Interface swaps in a nanobody designed against the signal recognition particle 19 kDa protein

The target is the signal recognition particle 19 kDa protein from Euryarchaeota.

Target sequence: MKTIIWPVYIDSKKSRKEGRKIPKKEAVSSPSLSDISRAARKLNLSPKTENNKSFPGSWYDNSGRVIVERGEISKREILLKISNMIKGTRS

Starting nanobody, numbered sequentially along the chain: QVQLVESGGGLVQVGGSLRLSCVVSGSIPSNYSEGWYRQAPGKRREMVADIFSNGLTFYAGSVKGRFTISRDNAKKTSYLQMNNVKPEDTGVYYCRLIGVDDYWGQGTQVTVSS

This is the structural model for those sequences.
């Protein structure tokens, strides 16, 4: 089962109106595609990066996205895992 | 040097309980998560449970509600409490310290008998 992870979903510098999907305190500042892909790989989620994609409603913001295979884990849990893994690996 | 040693594996009857322990020796780097993984014969190693440095826990769907991961930071030990075990829980269980680098234990065998 595949799901799309947009950087805005877990970005602490973005509002929920702008697309953040988890609480700000759980999010991470300015997550890159590399951050997300590396975290997903460590979590065994088989990530695939698509560089020239824009989040709906933000056409000019070619942030890219990462596609993961989440299995039985809910979308919300996967976002929390990825965000917390990025935090743990940035230090 | 960081080393992980699992213990507590063995035979357990279907529906029974078993508690696995993972002791970390050496200095634990900050912000590392701990996890338990398992590997059944002929299958790939799969995540069972993770516990992050901030206390967040995550479980594989197949074990949710039956297994509990916990950590005792003073003892540098993580635990996997396995309740209501099923035959499909049989395998080698590995603890993992997850961060910039990955560290793995040697594994402990769990066998669920009917």
């Amino acid at each position: 089962m595949k799901t799309i992870i947009w950087p805005v979903y877990i970005d602490s510098k973005k509002s929920r109106k702008e697309g953040r999907k988890i609480p700000k305190k759980e999010a991470v500042s300015s997550p890159s595609l590399s951050d997300i892909s590396r975290a997903a790989r460590k979590l065994n989620l088989s990530p695939k990066t698509e560089n020239n994609k824009s989040f709906p409603g933000s056409w000019y913001d070619n942030s890219g996205r990462v596609i993961v295979e989440r299995g039985e884990i809910s979308k919300r849990e996967i976002l929390l895992k990825i965000s917390n893994m990025i935090k743990g690996t940035r230090s | 040097q960081v080393q992980l040693v699992e213990s507590g594996g063995g035979l357990v009857q279907v529906g029974g309980s078993l508690r696995l322990s993972c002791v970390v020796s050496g200095s634990i780097p900050s912000n590392y998560s701990e996890g338990w993984y398992r590997q059944a014969p002929g299958k790939r190693r799969e995540m069972v449970a993770d516990i992050f440095s901030n206390g967040l826990t995550f479980y594989a769907g197949s074990v949710k509600g039956r297994f509990t991961i916990s950590r005792d930071n003073a003892k540098k030990t993580s635990y996997l409490q396995m309740n209501n075990v099923k035959p499909e829980d049989t395998g080698v269980y590995y603890c993992r310290l997850i961060g910039v680098d990955d560290y793995w234990g040697q594994g402990t065998q769990v066998t669920v008998s009917s």

All structures and effects on binding are computed rather than measured, and may be mistaken.

Step 1 swaps the nanobody's F to D at position 52, L to F at position 56 and F to L at position 58, and is predicted to weaken binding. In the starting CDR2, F52 rests on target K81, N84 and M85, and F58 on target E77, L80 and K81. The variant cannot be placed reliably, perhaps because both rings are gone, so the starting design remains the current lead.

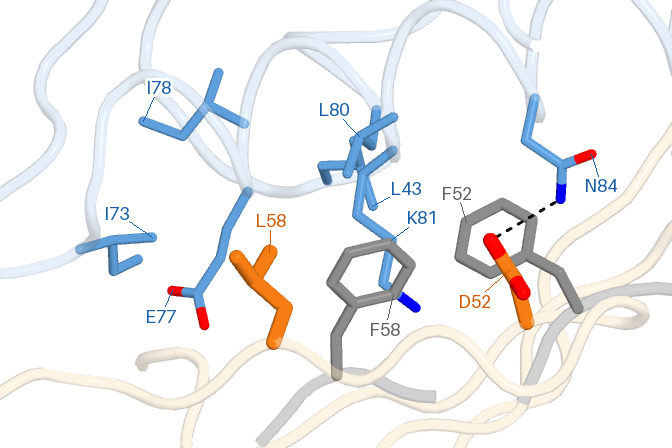
F to L at position 58 and F to D at position 52 near target E77, L80, K81 and N84, with old side chains gray, new ones orange and target residues blue. Throughout, dashed lines are the polar contacts of just the one model drawn; the description keeps to bonds found in a majority of the models.

Step 2 combines N to R at position 31, N to H at position 54 and F to L at position 58. The modelled interface deteriorates. With no dependable pose the cause is unclear, but besides shrinking F58, the swaps replace N31, which touches target G88, and N54, which hydrogen bonds to target N84.

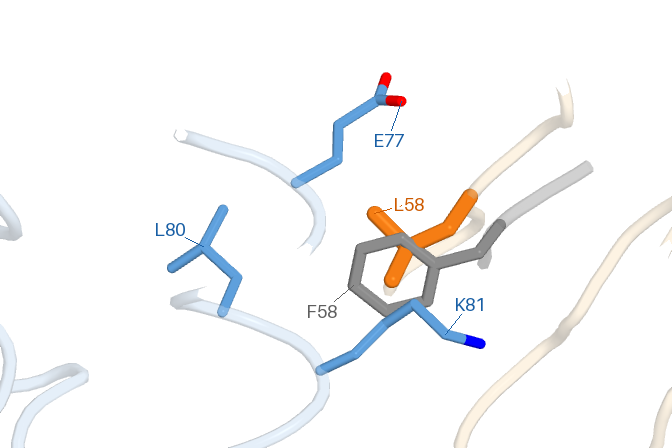
F to L at position 58, with target E77, L80 and K81.

Step 3, F to D at position 52 with R to Q at position 96, is expected to give a much weaker binder. Its placement is uncertain. Aspartate may be costly to bury against target M85, and glutamine may not reach the target K42 backbone, to which R96 hydrogen bonds.

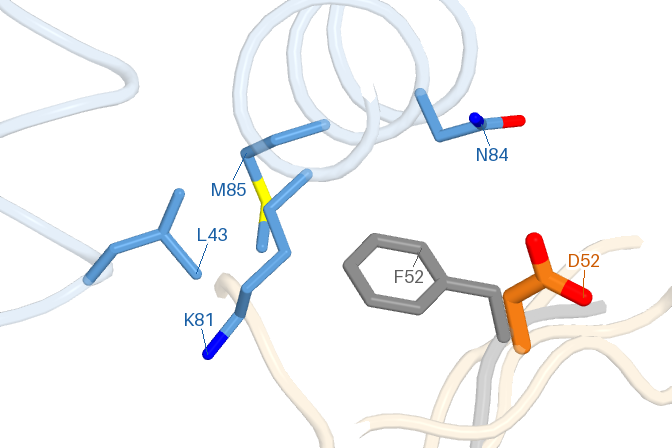
F to D at position 52, overlaid on the earlier pose, with target K81, N84 and M85.

Step 4 swaps F to Y at position 52, N to Y at position 54 and D to Q at position 102, and the modelled interface deteriorates sharply. No trustworthy pose emerges. The tyrosines could crowd target N84, while neutral glutamine cannot keep the salt bridge from D102 to target K42.

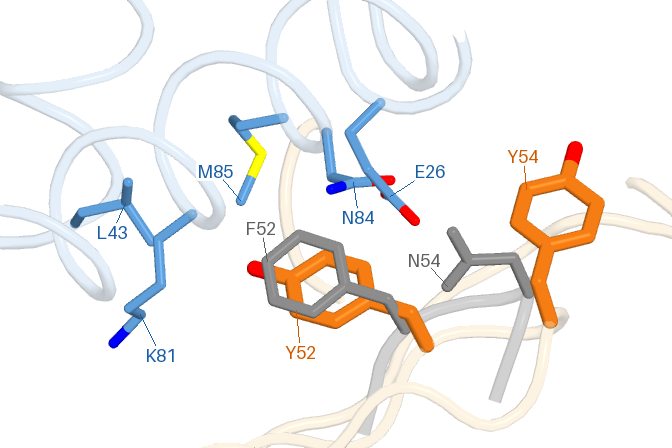
F to Y at position 52 and N to Y at position 54, overlaid on the earlier pose, with target E26, K81, N84 and M85.

Step 5 swaps S to L at position 33, F to I at position 52 and V to R at position 100. It is predicted to strengthen binding and becomes the current lead. Where serine made no stable contact, L33 lies against target K81 and M85, while I52 keeps only target N84. R100 retains valine's contact with target T89 and adds hydrogen bonds to the backbone of target T89 and S91. The nanobody shifts, losing its salt bridges from K64 to target E77 and from D102 to target K42, along with the bond from N54 to target N84. The new contacts apparently outweigh these losses.

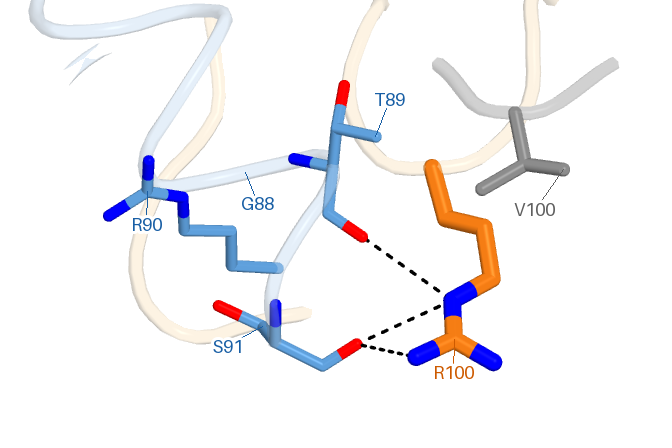
V to R at position 100, with target G88, T89, R90 and S91.

In step 6, Y to D at position 32 and I to L at position 52 leave predicted binding essentially unchanged, and neither is kept. D32 makes a backbone hydrogen bond with target N84 and touches target M85, and L52 reaches target K81. Losses elsewhere, including the contact of I98 with target M85, may cancel these gains.

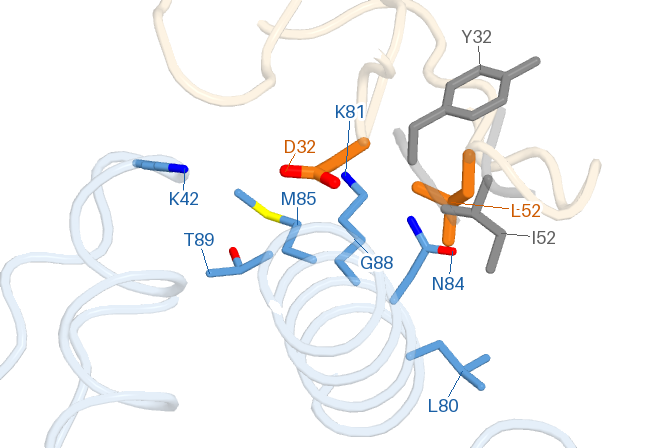
I to L at position 52 and Y to D at position 32, with target K81, N84 and M85.

Step 7 swaps I to F at position 52 and N to T at position 54, and the variant is expected to be a weaker binder. T54 lacks the hydrogen bond that N54 now makes to target E26. The nanobody moves, and F52 gains target K81 as L33 loses it, suggesting that the two compete for that surface.

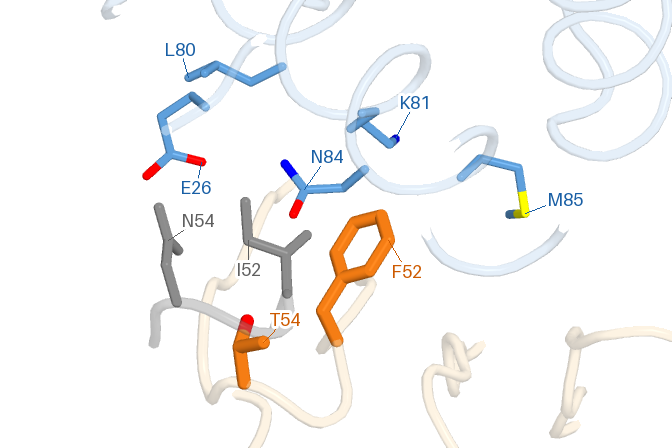
I to F at position 52 and N to T at position 54, with target E26, K81 and N84.

Step 8 pairs N to F at position 31 with D to T at position 102. The modelled interface improves, and both swaps enter the current lead. The contacts do not explain this: neither new residue steadily touches the target, the contacts of N31 with target K87 and G88 disappear, and the nanobody's R96 and R100 lose hydrogen bonds.

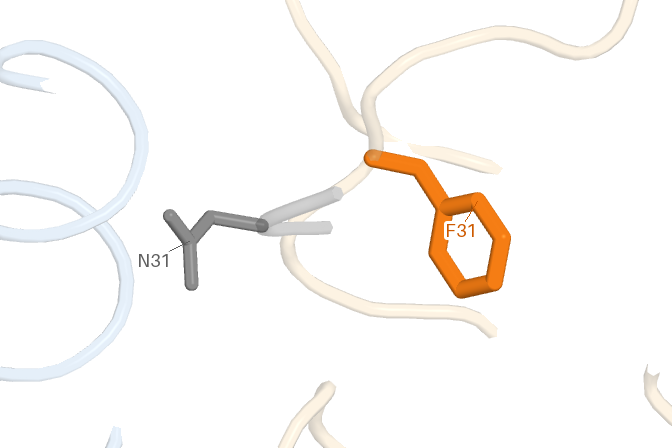
N to F at position 31, with the old nanobody overlaid on the new pose and no target residue near enough to draw.

Step 9 swaps F to N at position 31, S to T at position 53 and N to S at position 54. Together they are predicted to strengthen binding and are carried forward. N31 settles against target K87 and G88, T53 bonds to target N84 through its backbone as well as its side chain, and S54 bonds to target E26, which asparagine had been only grazing. The nanobody's S30 and Y32 also gain hydrogen bonds, to target S91 and N84 respectively, so the benefit probably reflects a wider polar network.

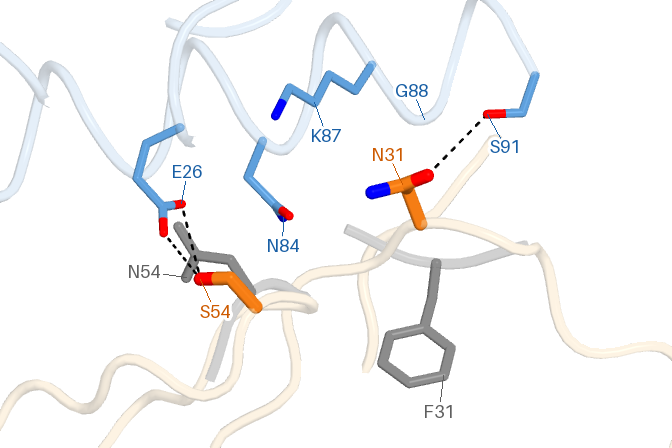
F to N at position 31 and N to S at position 54, with the old nanobody overlaid on the new pose, near target E26, N84, K87 and G88.

With L to I at position 56 and I to L at position 98 in step 10, the modelled interface improves, and this variant becomes the current lead. I56 keeps leucine's contacts with target E26 and L80. L98 packs against target K42 and M85, which isoleucine only brushed. Moving the side-chain branch may give a closer fit there, although neither swap is tested alone.

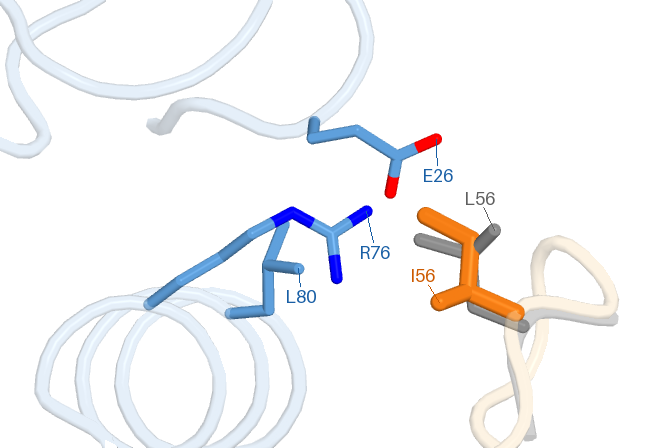
L to I at position 56, with target E26, R76 and L80.

Step 11, F to P at position 58 and L to A at position 98, is predicted to weaken binding greatly. The variant has no reliable pose. Both swaps remove nonpolar bulk from positions that lean on the target's helices, and proline may also distort the nanobody's backbone.

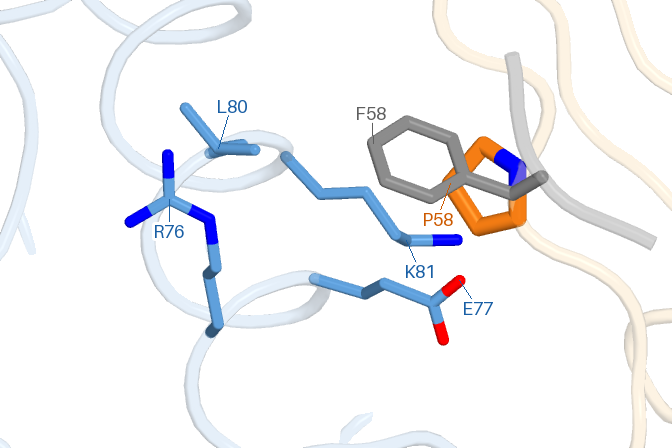
F to P at position 58, with target R76, E77, L80 and K81.

Step 12 swaps N to E at position 31 and L to A at position 98, and a much weaker binder is expected. E31 keeps target K87 but loses target G88, while A98 loses target K42 and scarcely reaches target M85. Alanine seems too short for this patch, though the glutamate may share responsibility.

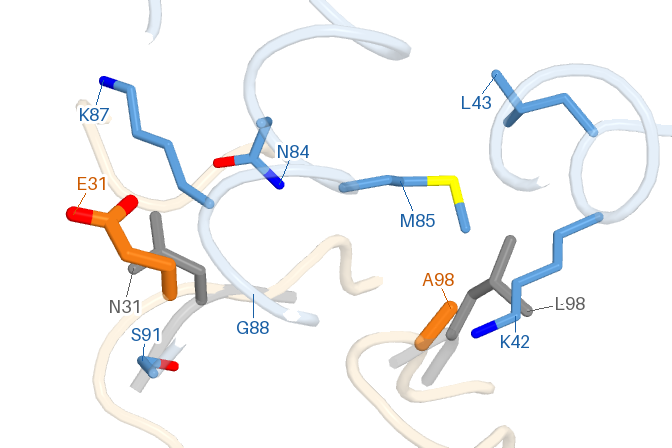
N to E at position 31 and L to A at position 98, with target K42, M85, K87 and G88.

Step 13 introduces L to I at position 33, F to W at position 58 and T to N at position 102. The modelled interface deteriorates. W58 meets the same residues as phenylalanine, and I33 adds target M85. The contacts offer little explanation beyond I52 parting from target K81 and position 102 losing a marginal touch on target K42.

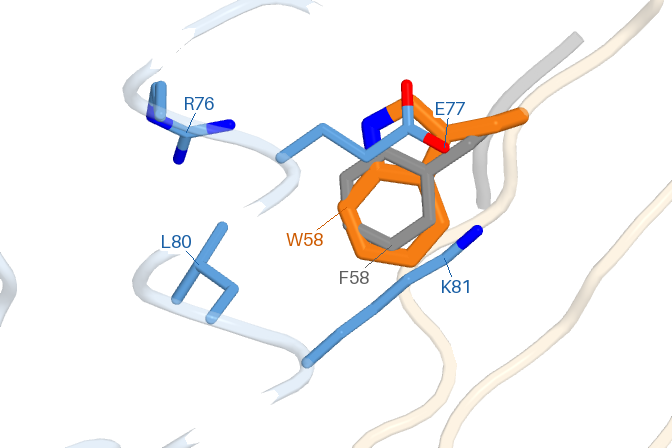
F to W at position 58, with target R76, E77, L80 and K81.

In step 14, I to W at position 52, S to G at position 54 and L to I at position 98 are predicted to weaken binding severely. The complex cannot be modelled with confidence. Tryptophan may be too large beside target K81 and N84, glycine has no hydroxyl for target E26, and isoleucine at position 98 made only slight contact earlier.

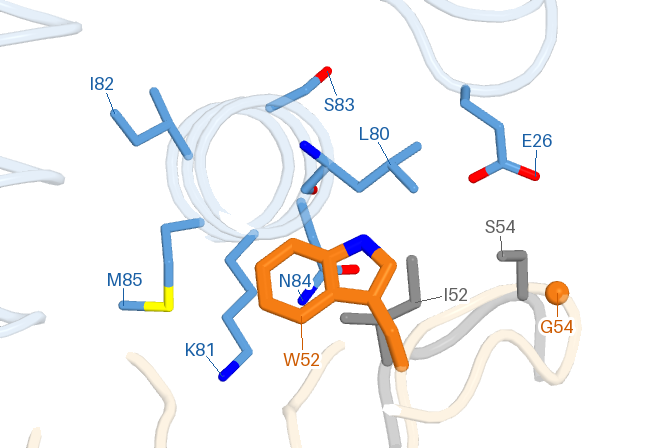
I to W at position 52 and S to G at position 54, overlaid on the earlier pose, with target E26, K81 and N84.

Step 15 swaps Y to N at position 32 and F to E at position 58, and the result is expected to be a far weaker binder. Its pose is unresolved. Y32 bonds to target N84 through its backbone, which asparagine could also do, but glutamate would replace a packing ring with a negative charge near target E77.

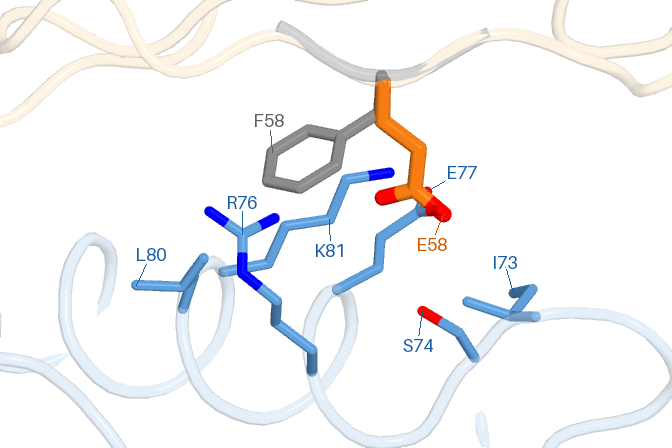
F to E at position 58, overlaid on the earlier pose, with target E77, L80 and K81.

Step 16, L to F at position 98 with G to K at position 99, is predicted to weaken binding. F98 still covers target K42 and M85. K99, however, loses glycine's backbone hydrogen bond to target K42 and only skims target G88, T89 and S91. Glycine may permit a CDR3 shape that lysine disfavors.

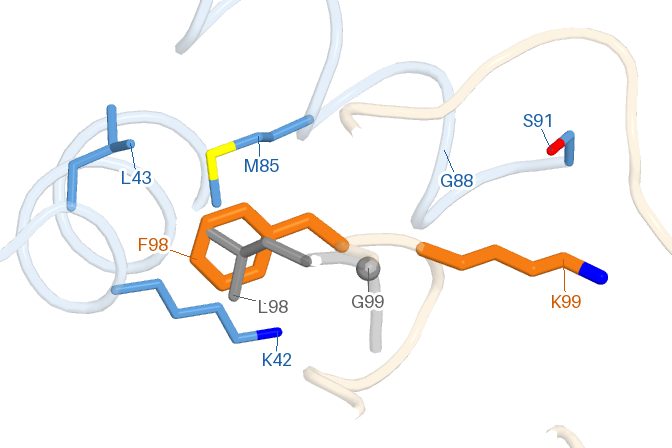
L to F at position 98 and G to K at position 99, with target K42, M85, G88 and S91.

Step 17 swaps L to K at position 98 and T to W at position 102, and the modelled interface deteriorates badly. K98 keeps leucine's neighbors but brings a positive charge close to target K42, a likely repulsion. Although W102 bonds to the target K42 backbone, R100 loses its bond to that residue, and L33 and I52 both leave target K81.

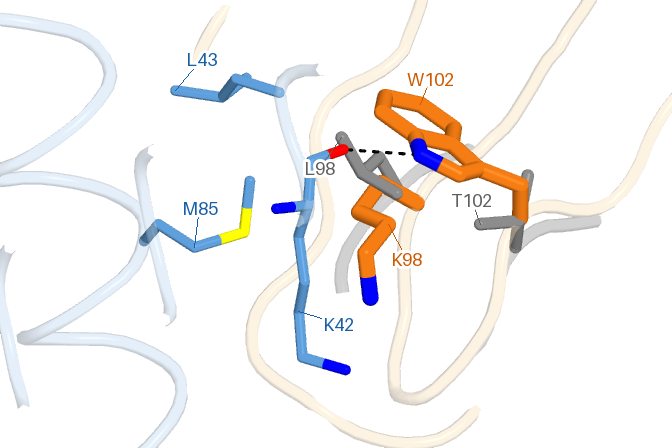
L to K at position 98 and T to W at position 102, with target K42, L43 and M85.

Step 18 combines S to Y at position 30, S to R at position 54 and I to W at position 56, and is expected to yield a much weaker binder. R54 forms a salt bridge with target E26 but sits near the like charge of target K25. W56 adds a hydrogen bond to target E26 and contact with target R76, while Y30 loses serine's bond to target S91 and I52 leaves target K81. Bulk and repulsion plausibly outweigh the added contacts.

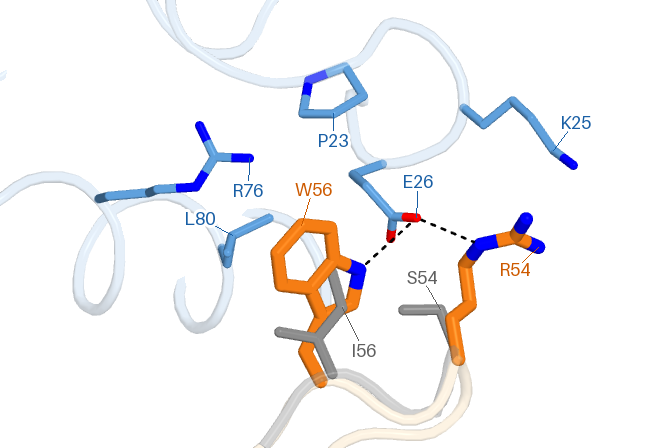
I to W at position 56 and S to R at position 54, with target K25, E26, R76 and L80.

The best design is the one from step 10, which builds on steps 5, 8 and 9. Its interface is modelled with confidence, and it is expected to be a far stronger binder than the start, from which it differs by L33, I52, T53, S54, I56, L98, R100 and T102.

Final sequence: QVQLVESGGGLVQVGGSLRLSCVVSGSIPSNYLEGWYRQAPGKRREMVADIITSGITFYAGSVKGRFTISRDNAKKTSYLQMNNVKPEDTGVYYCRLLGRDTYWGQGTQVTVSS

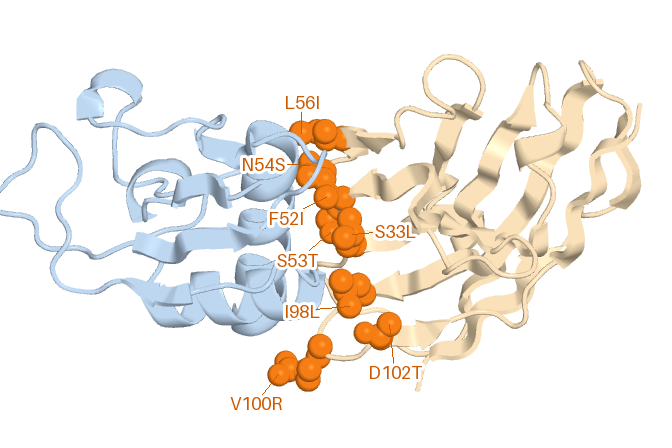
The whole final complex, with the target pale blue, the nanobody pale orange and side chains that differ from the start as orange spheres.

Because the swaps come in groups, preferences at single positions are inferences. The predictions favor medium-sized aliphatic side chains against the target's helices: L33 on target K81, I52 on target K81 and N84, I56 on target E26 and L80, and L98 on target K42 and M85. They favor phenylalanine at position 58, over target E77, L80 and K81, and every variant replacing it fares worse. Around this core they favor small polar residues, with S30, T53 and S54 bonding to target S91, N84 and E26 respectively, and N31 resting on target K87 and G88. The nanobody's D50, never varied, forms a salt bridge with target K81, while its backbone bonds to target N84 at Y32 and to target K42 at G99 and R100. The predictions disfavor aromatic or acidic residues at position 52, bulky residues at positions 54 and 56, alanine or a positive charge at position 98, and lysine in place of G99.